# Designing a minibinder against a Nocardia DUF4352 protein

The target is a DUF4352 domain-containing protein from Nocardia, possibly just one domain of it.

Target sequence: MRRLLLLLLLLPTACGTDAPPVAPPPPPAPTAYVRTPQDCAKLTVTASTVEPGIGYILGTHAEWLPKGQFIRIRVAIVNTDNTFHTTRPADYQLDDTADAAHPPSVDAMAIKRQPTELTLGAGNRLEMDLWYDIPPNTGPRQLRDAVCATIIPLPS

Starting minibinder, 87 residues: MTAQFIVDRGGDETAQLTIEEKDGKIVNVTASLFEGSNVMNVEITEDGELKIYDEELDKRLSKEEKEEIKEEVLEAAREELEEYLRR

This is the structural model for those sequences.
Amino acid sequence: MRRLLLLLLLLPTACGTDAPPVAPPPPPAPTAYVRTPQDCAKLTVTASTVEPGIGYILGTHAEWLPKGQFIRIRVAIVNTDNTFHTTRPADYQLDDTADAAHPPSVDAMAIKRQPTELTLGAGNRLEMDLWYDIPPNTGPRQLRDAVCATIIPLPS
Amino acid sequence: MTAQFIVDRGGDETAQLTIEEKDGKIVNVTASLFEGSNVMNVEITEDGELKIYDEELDKRLSKEEKEEIKEEVLEAAREELEEYLRR
């Protein structure tokens, strides 16, 4: 049985500490939040798992309930270029089986510590979760990068 | 190469792992371990040294607790890397 929970209870404060150096490859990304055509061309996004019908997620102080259902989609983002590229998870829309489009749930993404902006160094790969809140009588059909106009198929 | 994994650990726990790998071996792991509002930032070097980036926490944790943290972070890193390499 892992003891991460008990070890974290020993922390003296709830306010994040100074971040360690992340394993260091990256020079800083461009500070702008505007994605470029090269970001679209050089970042490959794939979906590996889909978990629909999640009835709640746990936050710091309480359960968070969806308006309909939470859907978790695991994605991998790979920078195929020799320089840094930036993407924004909020641009990845979920198209449902009724042809409605949904942005990621801001609350679920925050509660689950998913990033709002990503800069990937040359050849680097990131795996993360995208969380959606959609009506209970529909289901996930595909992801779509709304900025790059690319379709990210969901796994069967 | 460098691969990053943001992993839901269940409950209100999230791990953000940055794994530096060379020739199939882990060279470095940097981890942010979240539980609710709490975070612990650590690094495990190739030699197996655990660095905790909070000096107060580092002083407070026992040798046994630090070994447990290191073991858990390494196990998580190996699980993610093995799954990635299997694909």
């Amino acid at each position: 049985m892992r003891r991460l929970l008990l070890l974290l209870l020993l922390l003296p404060t709830a306010c994040g500490t100074d971040a360690p150096p992340v394993a260091p490859p990256p020079p800083p990304a461009p500070t702008a939040y505007v994605r470029t055509p090269q970001d679209c061309a050089k970042l490959t996004v794939t979906a590996s798992t889909v978990e629909p019908g999640i009835g709640y997620i746990l936050g710091t102080h309480a359960e968070w309930l969806p308006k309909g259902q939470f859907i978790r989609i695991r994605v991998a983002i790979v920078n195929t270029d020799n320089t840094f590229h930036t993407t924004r998870p909020a641009d990845y829309q979920l198209d449902d089986t009724a042809d409605a489009a949904h942005p990621p749930s801001v609350d679920a993404m925050a509660i689950k510590r998913q990033p709002t902006e990503l800069t990937l160094g040359a050849g680097n790969r990131l795996e993360m979760d995208l969380w959606y809140d959609i009506p209970p009588n529909t289901g996930p059909r595909q992801l779509r990068d709304a900025v790059c106009a690319t379709i990210i198929p969901l796994p069967s | 190469m460098t691969a990053q994994f943001i992993v839901d650990r269940g409950g209100d726990e999230t791990a953000q792992l940055t794994i530096e790998e060379k020739d199939g071996k882990i060279v470095n792991v940097t981890a942010s371990l979240f539980e609710g509002s709490n975070v612990m930032n650590v690094e495990i070097t190739e030699d197996g040294e655990l660095k905790i980036y909070d000096e107060e926490l580092d002083k407070r944790l026992s040798k046994e607790e630090k070994e447990e943290i290191k073991e858990e972070v390494l196990e998580a890193a190996r699980e993610e890397l093995e799954e990635y390499l299997r694909r």

The binder's first strand pairs with the target's strand at R125 to E127, beside the basic K112 and R113. Other parts of the binder meet the target's leucine-rich N-terminal helix. All structures and binding outcomes here are computational predictions, with no assay behind them.

Changes are always to the binder, and each mutant is built on and compared with the best design so far.

## S37L and D54Q

Loop residue S37 grazes target C15, T60 and R113, while D54 makes no lasting contact. The pair is predicted to be harmless but no help, and is not kept. L37 rests against target T60, Q54 stays free, and binder T2 gains a backbone hydrogen bond with target R125, all without evident benefit.

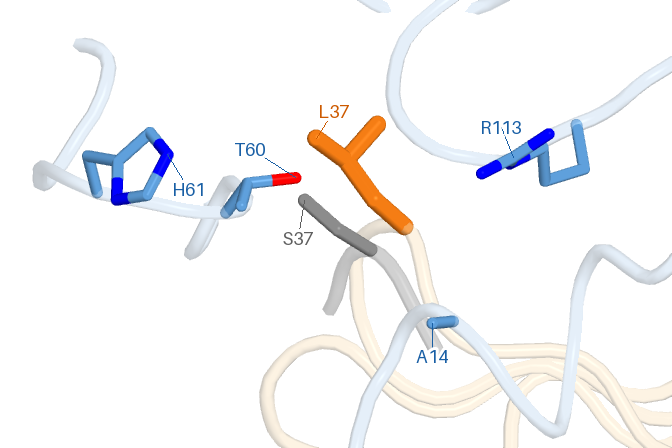
S37L near target T60 and R113, with the old side chain gray, the new one orange and target residues blue. In every panel, a dashed line is a polar contact in that particular model; only those that persist from model to model count as bonds in the text.

## I6T and G11I

I6 packs against target P115, L126 and M128, and its backbone hydrogen-bonds to R74 and E127. The backbone of G11 bonds to target K112. These changes are predicted to impair binding severely, leaving no reliable pose. Threonine may be too polar for that patch, or the loop may need glycine's flexibility.

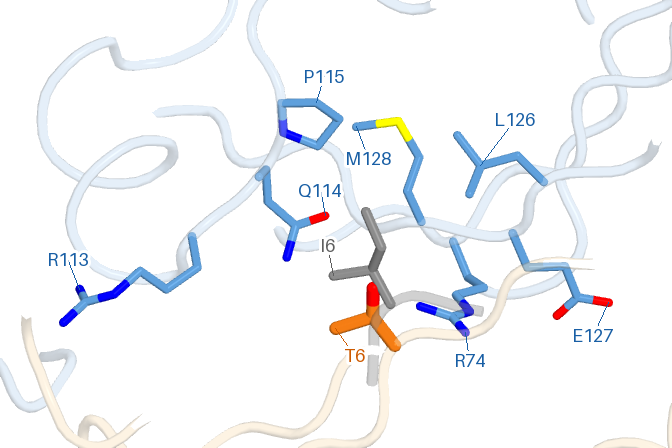
I6T laid onto the earlier pose, near target P115, L126 and M128.

## Q4F and E35K

Q4 pairs its backbone with target R125 and E127 and touches L126; E35 lies against target L5 and L8. The mutant is expected to be a much weaker binder and cannot be placed with confidence. The ring may crowd the paired strands, or lysine may be unwelcome near the target's arginines.

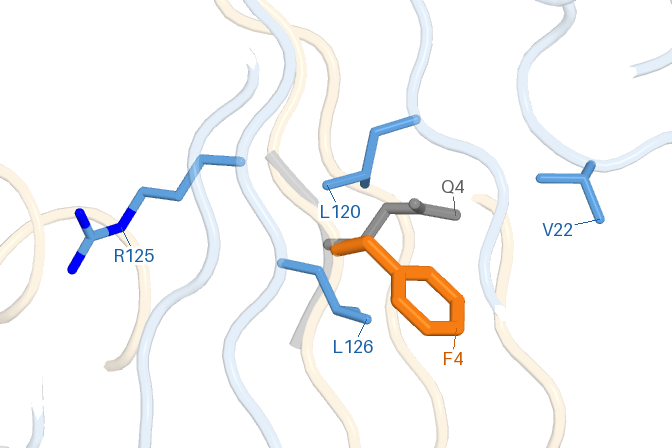
Q4F laid onto the earlier pose, near target L120, R125 and L126.

## F5K and G36D

F5 leans on target E127, and the backbone of G36 hydrogen-bonds to target R113. Replacing both is predicted to diminish binding, and the pose becomes uncertain. Each new charge complements its neighbor on paper, but that may not repay the loss of aromatic packing or glycine's backbone freedom.

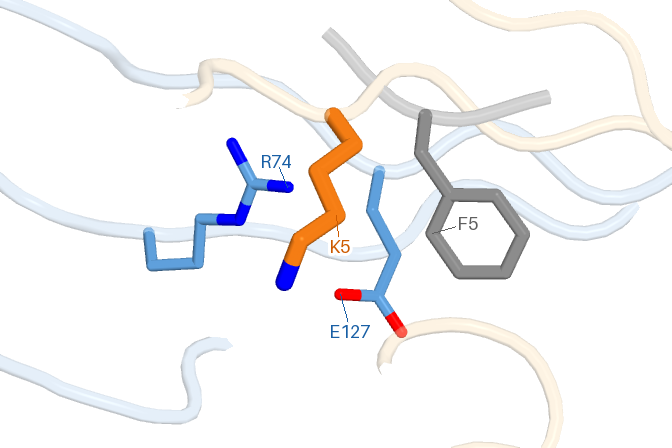
F5K laid onto the earlier pose, beside target R74 and E127.

## S37T and M40L

S37 sits at the fringe near target T60, and M40, in the fourth strand, packs against target L8. This pair is predicted to improve binding and becomes the best design so far. T37 only brushes T60, while L40 keeps the L8 contact. Binder T14 gains a hydrogen bond to target R113, and E35 reaches target L9. Leucine may fit the leucine-rich helix better, though neither change is tested alone.

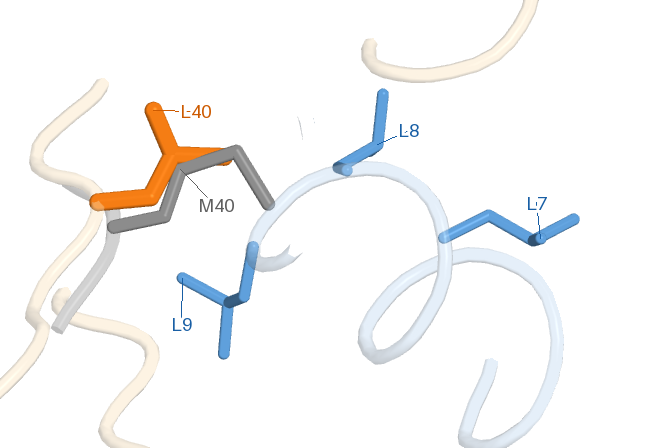
M40L beside target L7, L8 and L9.

## D8L, L40W and L61A

D8 forms a salt bridge with target K112, while L40 and L61 touch target L8 and L11, respectively. Together the changes are predicted to be very harmful, and no dependable pose emerges. Leucine cannot form the salt bridge, tryptophan adds bulk and alanine removes packing, so any could be responsible.

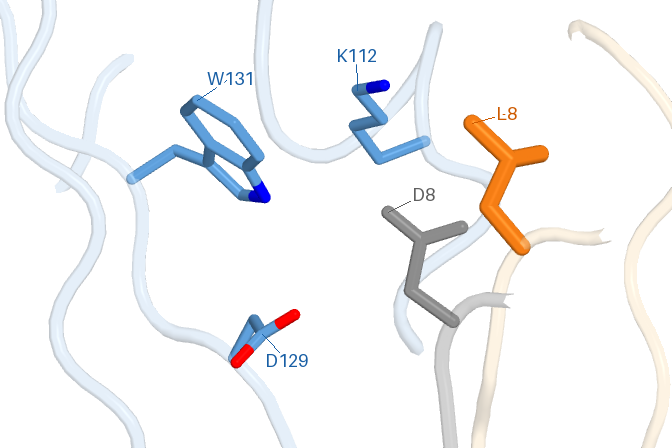
D8L near target K112, D129 and W131.

## L33K and E65D

L33 packs against target M1, and E65 skims target L11. The mutant is expected to be a weaker binder. K33 holds no stable contact, and D65 skims target R3. The pose shifts, adding bonds to target R113 and a salt bridge with R74, but binder I6 loses its bond to R74 and D12 leaves target T60. Putting a charge at a hydrophobic contact is a plausible cause.

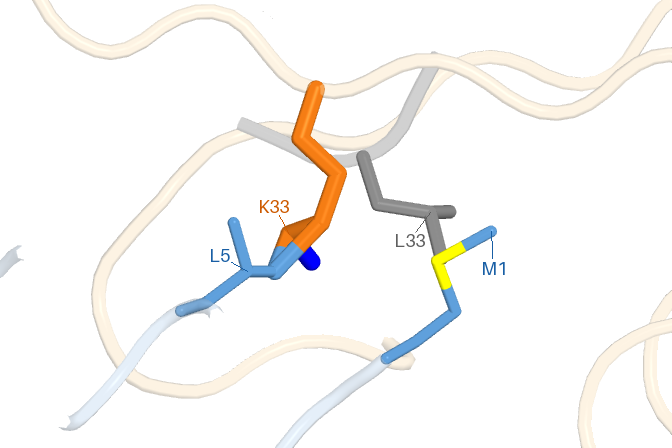
L33K near target M1 and L5, with the old binder laid onto the new pose.

## N38H and L61V

N38 has no persistent target contact, whereas L61 rests on target L11. Binding is predicted to diminish sharply, with no trustworthy placement of the binder. Valine may be too short to reach L11, or histidine may disturb the binder's fourth strand.

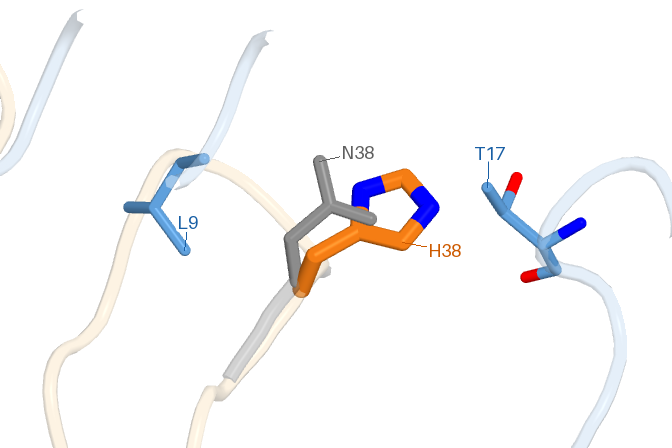
N38H laid onto the earlier pose, near target L9 and T17.

## I6V and R60N

I6 covers target P115, L126 and M128, while R60 is only just in reach of target P12. These changes are predicted to impair binding. V6 keeps the backbone bonds but packs only on M128, and N60 makes no lasting contact. Binder T14 trades its bond to target R113 for one to the K112 backbone. Valine probably underfills the hydrophobic patch, though R60N may contribute.

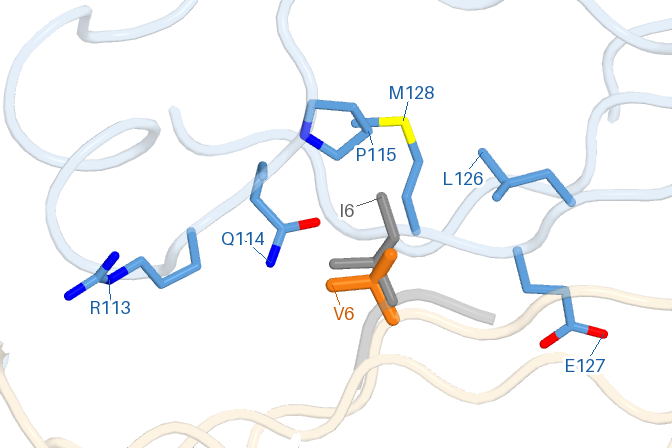
I6V near target P115, L126 and M128.

## N38L and N41L

Both asparagines lie in the fourth strand, N38 without a regular partner and N41 glancing off target P21. The mutant is expected to be a far weaker binder, and its pose is unresolved. Such sparse contacts do not explain the result.

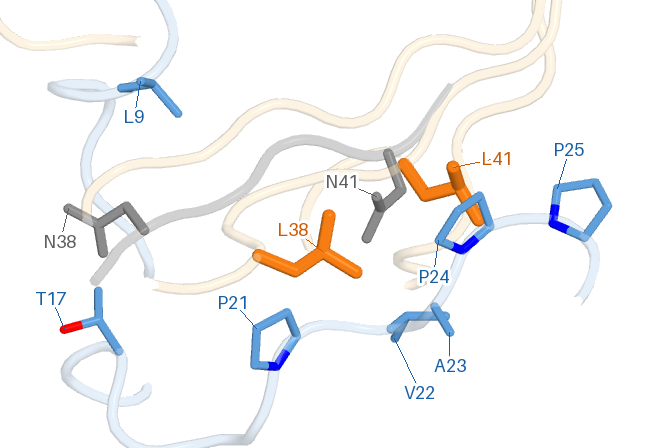
N41L and N38L laid onto the earlier pose, near target L9, T17 and P21.

## A15S, L33Q and E72Q

All three meet target M1: A15 lightly, L33 by packing, and E72 through a hydrogen bond to its backbone. E72 also touches target L4. The combination is predicted to impair binding greatly and yields no credible pose. As with L33K, a polar residue at 33 may be costly, but the other changes cloud that reading.

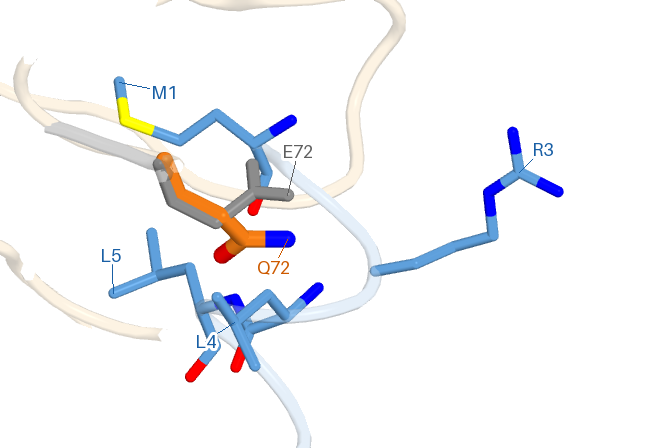
E72Q laid onto the earlier pose, near target M1, R3 and L4.

## E13K

E13, in the second strand, lies against target L5. Reversing its charge is predicted to be harmful. K13 loses that contact, and neighboring T14 loses its hydrogen bond to target R113. Repulsion from the target's nearby arginines is a likely explanation.

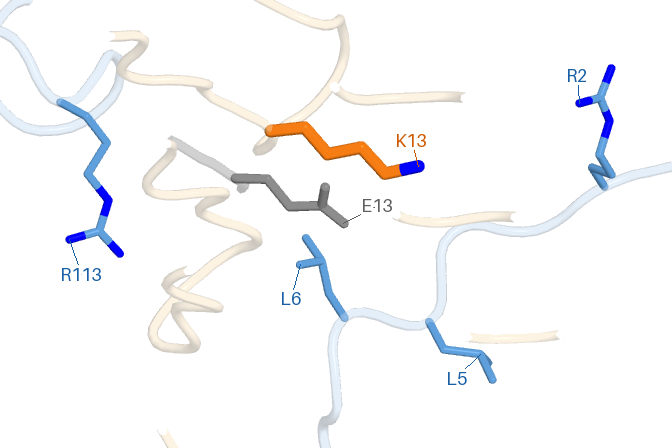
E13K near target R2, L5 and R113.

## T2V and L33P

T2 touches target N124 and pairs its backbone with R125; L33 packs against target M1. This mutant is expected to be a much weaker binder, with no convincing pose. Proline lacks a backbone NH and may break the third strand, although T2V cannot be cleared.

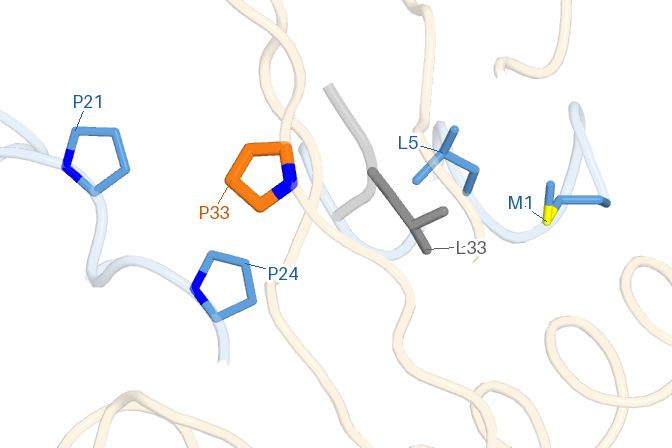
L33P laid onto the earlier pose, near target M1, L5 and P21.

## I6V and R9W

I6 fills the patch at target P115, L126 and M128, and R9 rests on target M1. The changes are predicted to diminish binding drastically, and the binder's position is uncertain. The loss exceeds that with I6V and R60N, suggesting that tryptophan adds a penalty of its own.

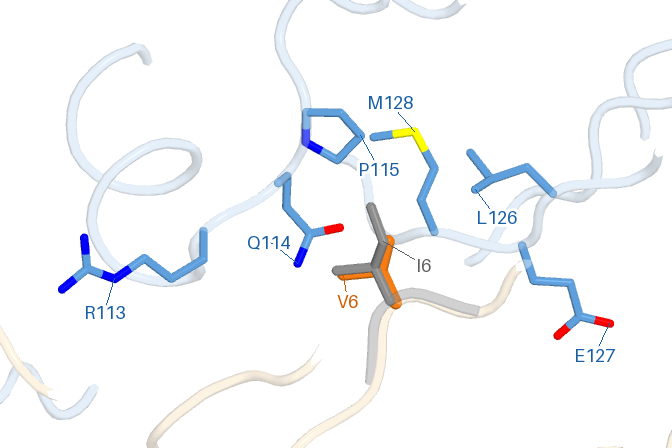
I6V beside target P115, L126 and M128.

## Q4M

Q4 lies over target L126, with its backbone paired to R125 and E127. Methionine here is predicted to boost binding, and this mutant becomes the best design so far. M4 keeps the same partners, while the pose shifts and binder E35 leaves target L9. A flexible nonpolar side chain probably suits the leucine surface better than an amide does.

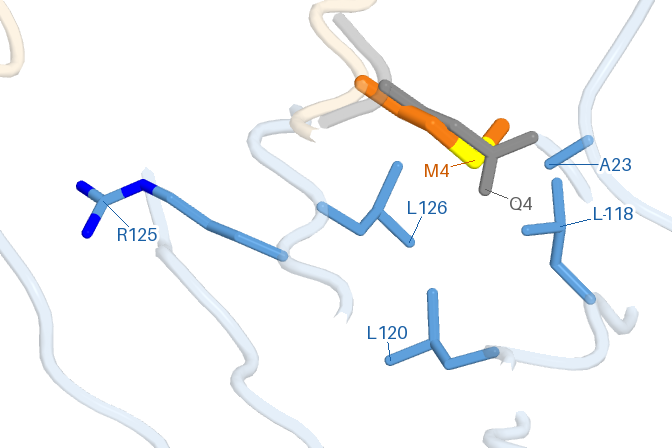
Q4M near target L118, L120 and L126.

## Y53K and Y84I

Y53 has no stable target contact, and Y84, in the second helix, packs against target R125. Replacing them is predicted to be helpful, and both changes carry forward. K53 stays free, while I84 touches both R125 and E127. The pose shifts, bringing binder F34 onto target V22. Isoleucine may fit more snugly against the target strand, but its effect is not isolated.

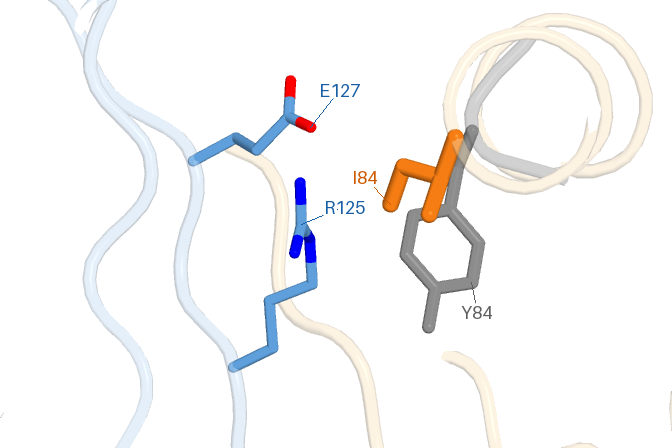
Y84I beside target R125 and E127.

## G36L and R60Y

G36 hydrogen-bonds through its backbone to target R113, and R60 lightly brushes target T13. The pair is predicted to be highly harmful, and no pose is well supported. Together with G36D, this hints that the loop needs glycine, though both mutants carry a second change.

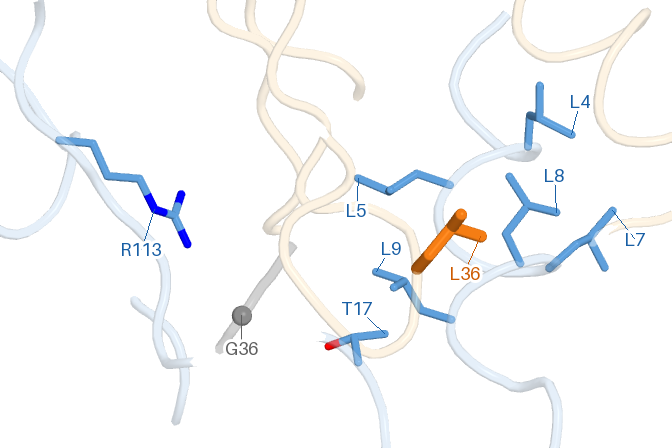
G36L laid onto the earlier pose, near target L5, L8 and R113.

## M4I, F34M and E79I

M4 packs against target L126, F34 touches target V22 and R113, and E79 has no lasting contact. The mutant is expected to be a stronger binder and is kept. I4 preserves the strand pairing and L126 contact, M34 meets P21 and R113, and I79 stays free. At target K112, binder D8 loses its packing and G11 its backbone bond. Isoleucine's preference for strands may help, but the contacts offer no clear explanation.

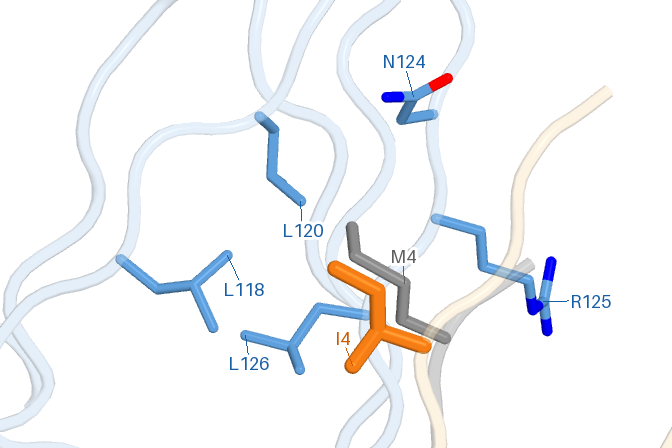
M4I near target L118, L120 and L126.

## The resulting design

That mutant is the best overall: MTAIFIVDRGGDETAQLTIEEKDGKIVNVTASLMEGTNVLNVEITEDGELKIKDEELDKRLSKEEKEEIKEEVLEAARIELEEILRR

It differs from the start by Q4I, F34M, S37T, M40L, Y53K, E79I and Y84I. It is expected to be a far stronger binder, and its interface is modelled with confidence.

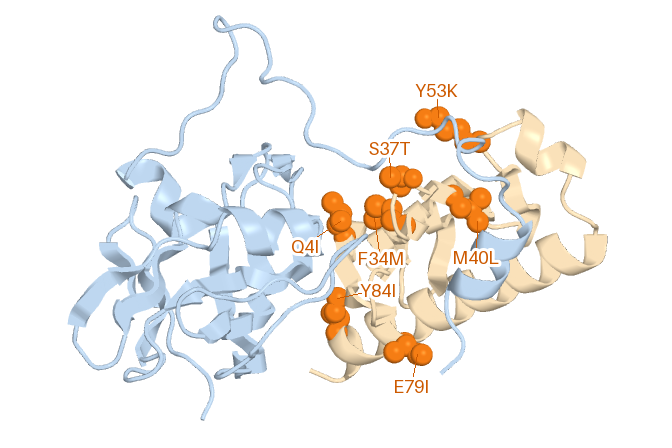
The whole final complex, with the target pale blue, the binder pale orange and side chains that differ from the start as orange spheres.

## What this target wants

The predictions favor a binder strand that pairs with target R125 and E127 through positions 2, 4 and 6. Position 4 does well with methionine or isoleucine against target L126. Position 6 appears to need isoleucine's full bulk against P115 and M128, and isoleucine at 84 sits well beside R125.

Around target K112 and R113, they favor acidic and hydrogen-bonding partners: binder D8 and D12 for salt bridges, T14, and the backbone of G36. Toward the target's N-terminal helix, they favor keeping hydrophobic residues such as L33 and I69, along with leucine at 40 and 61.

Avoid lysine at 13. On the less certain evidence of combined changes, also avoid shrinking I6 or L61, replacing G11, G36 or N38, putting polar residues or proline at 33, and placing large aromatics at 4, 9 or 40.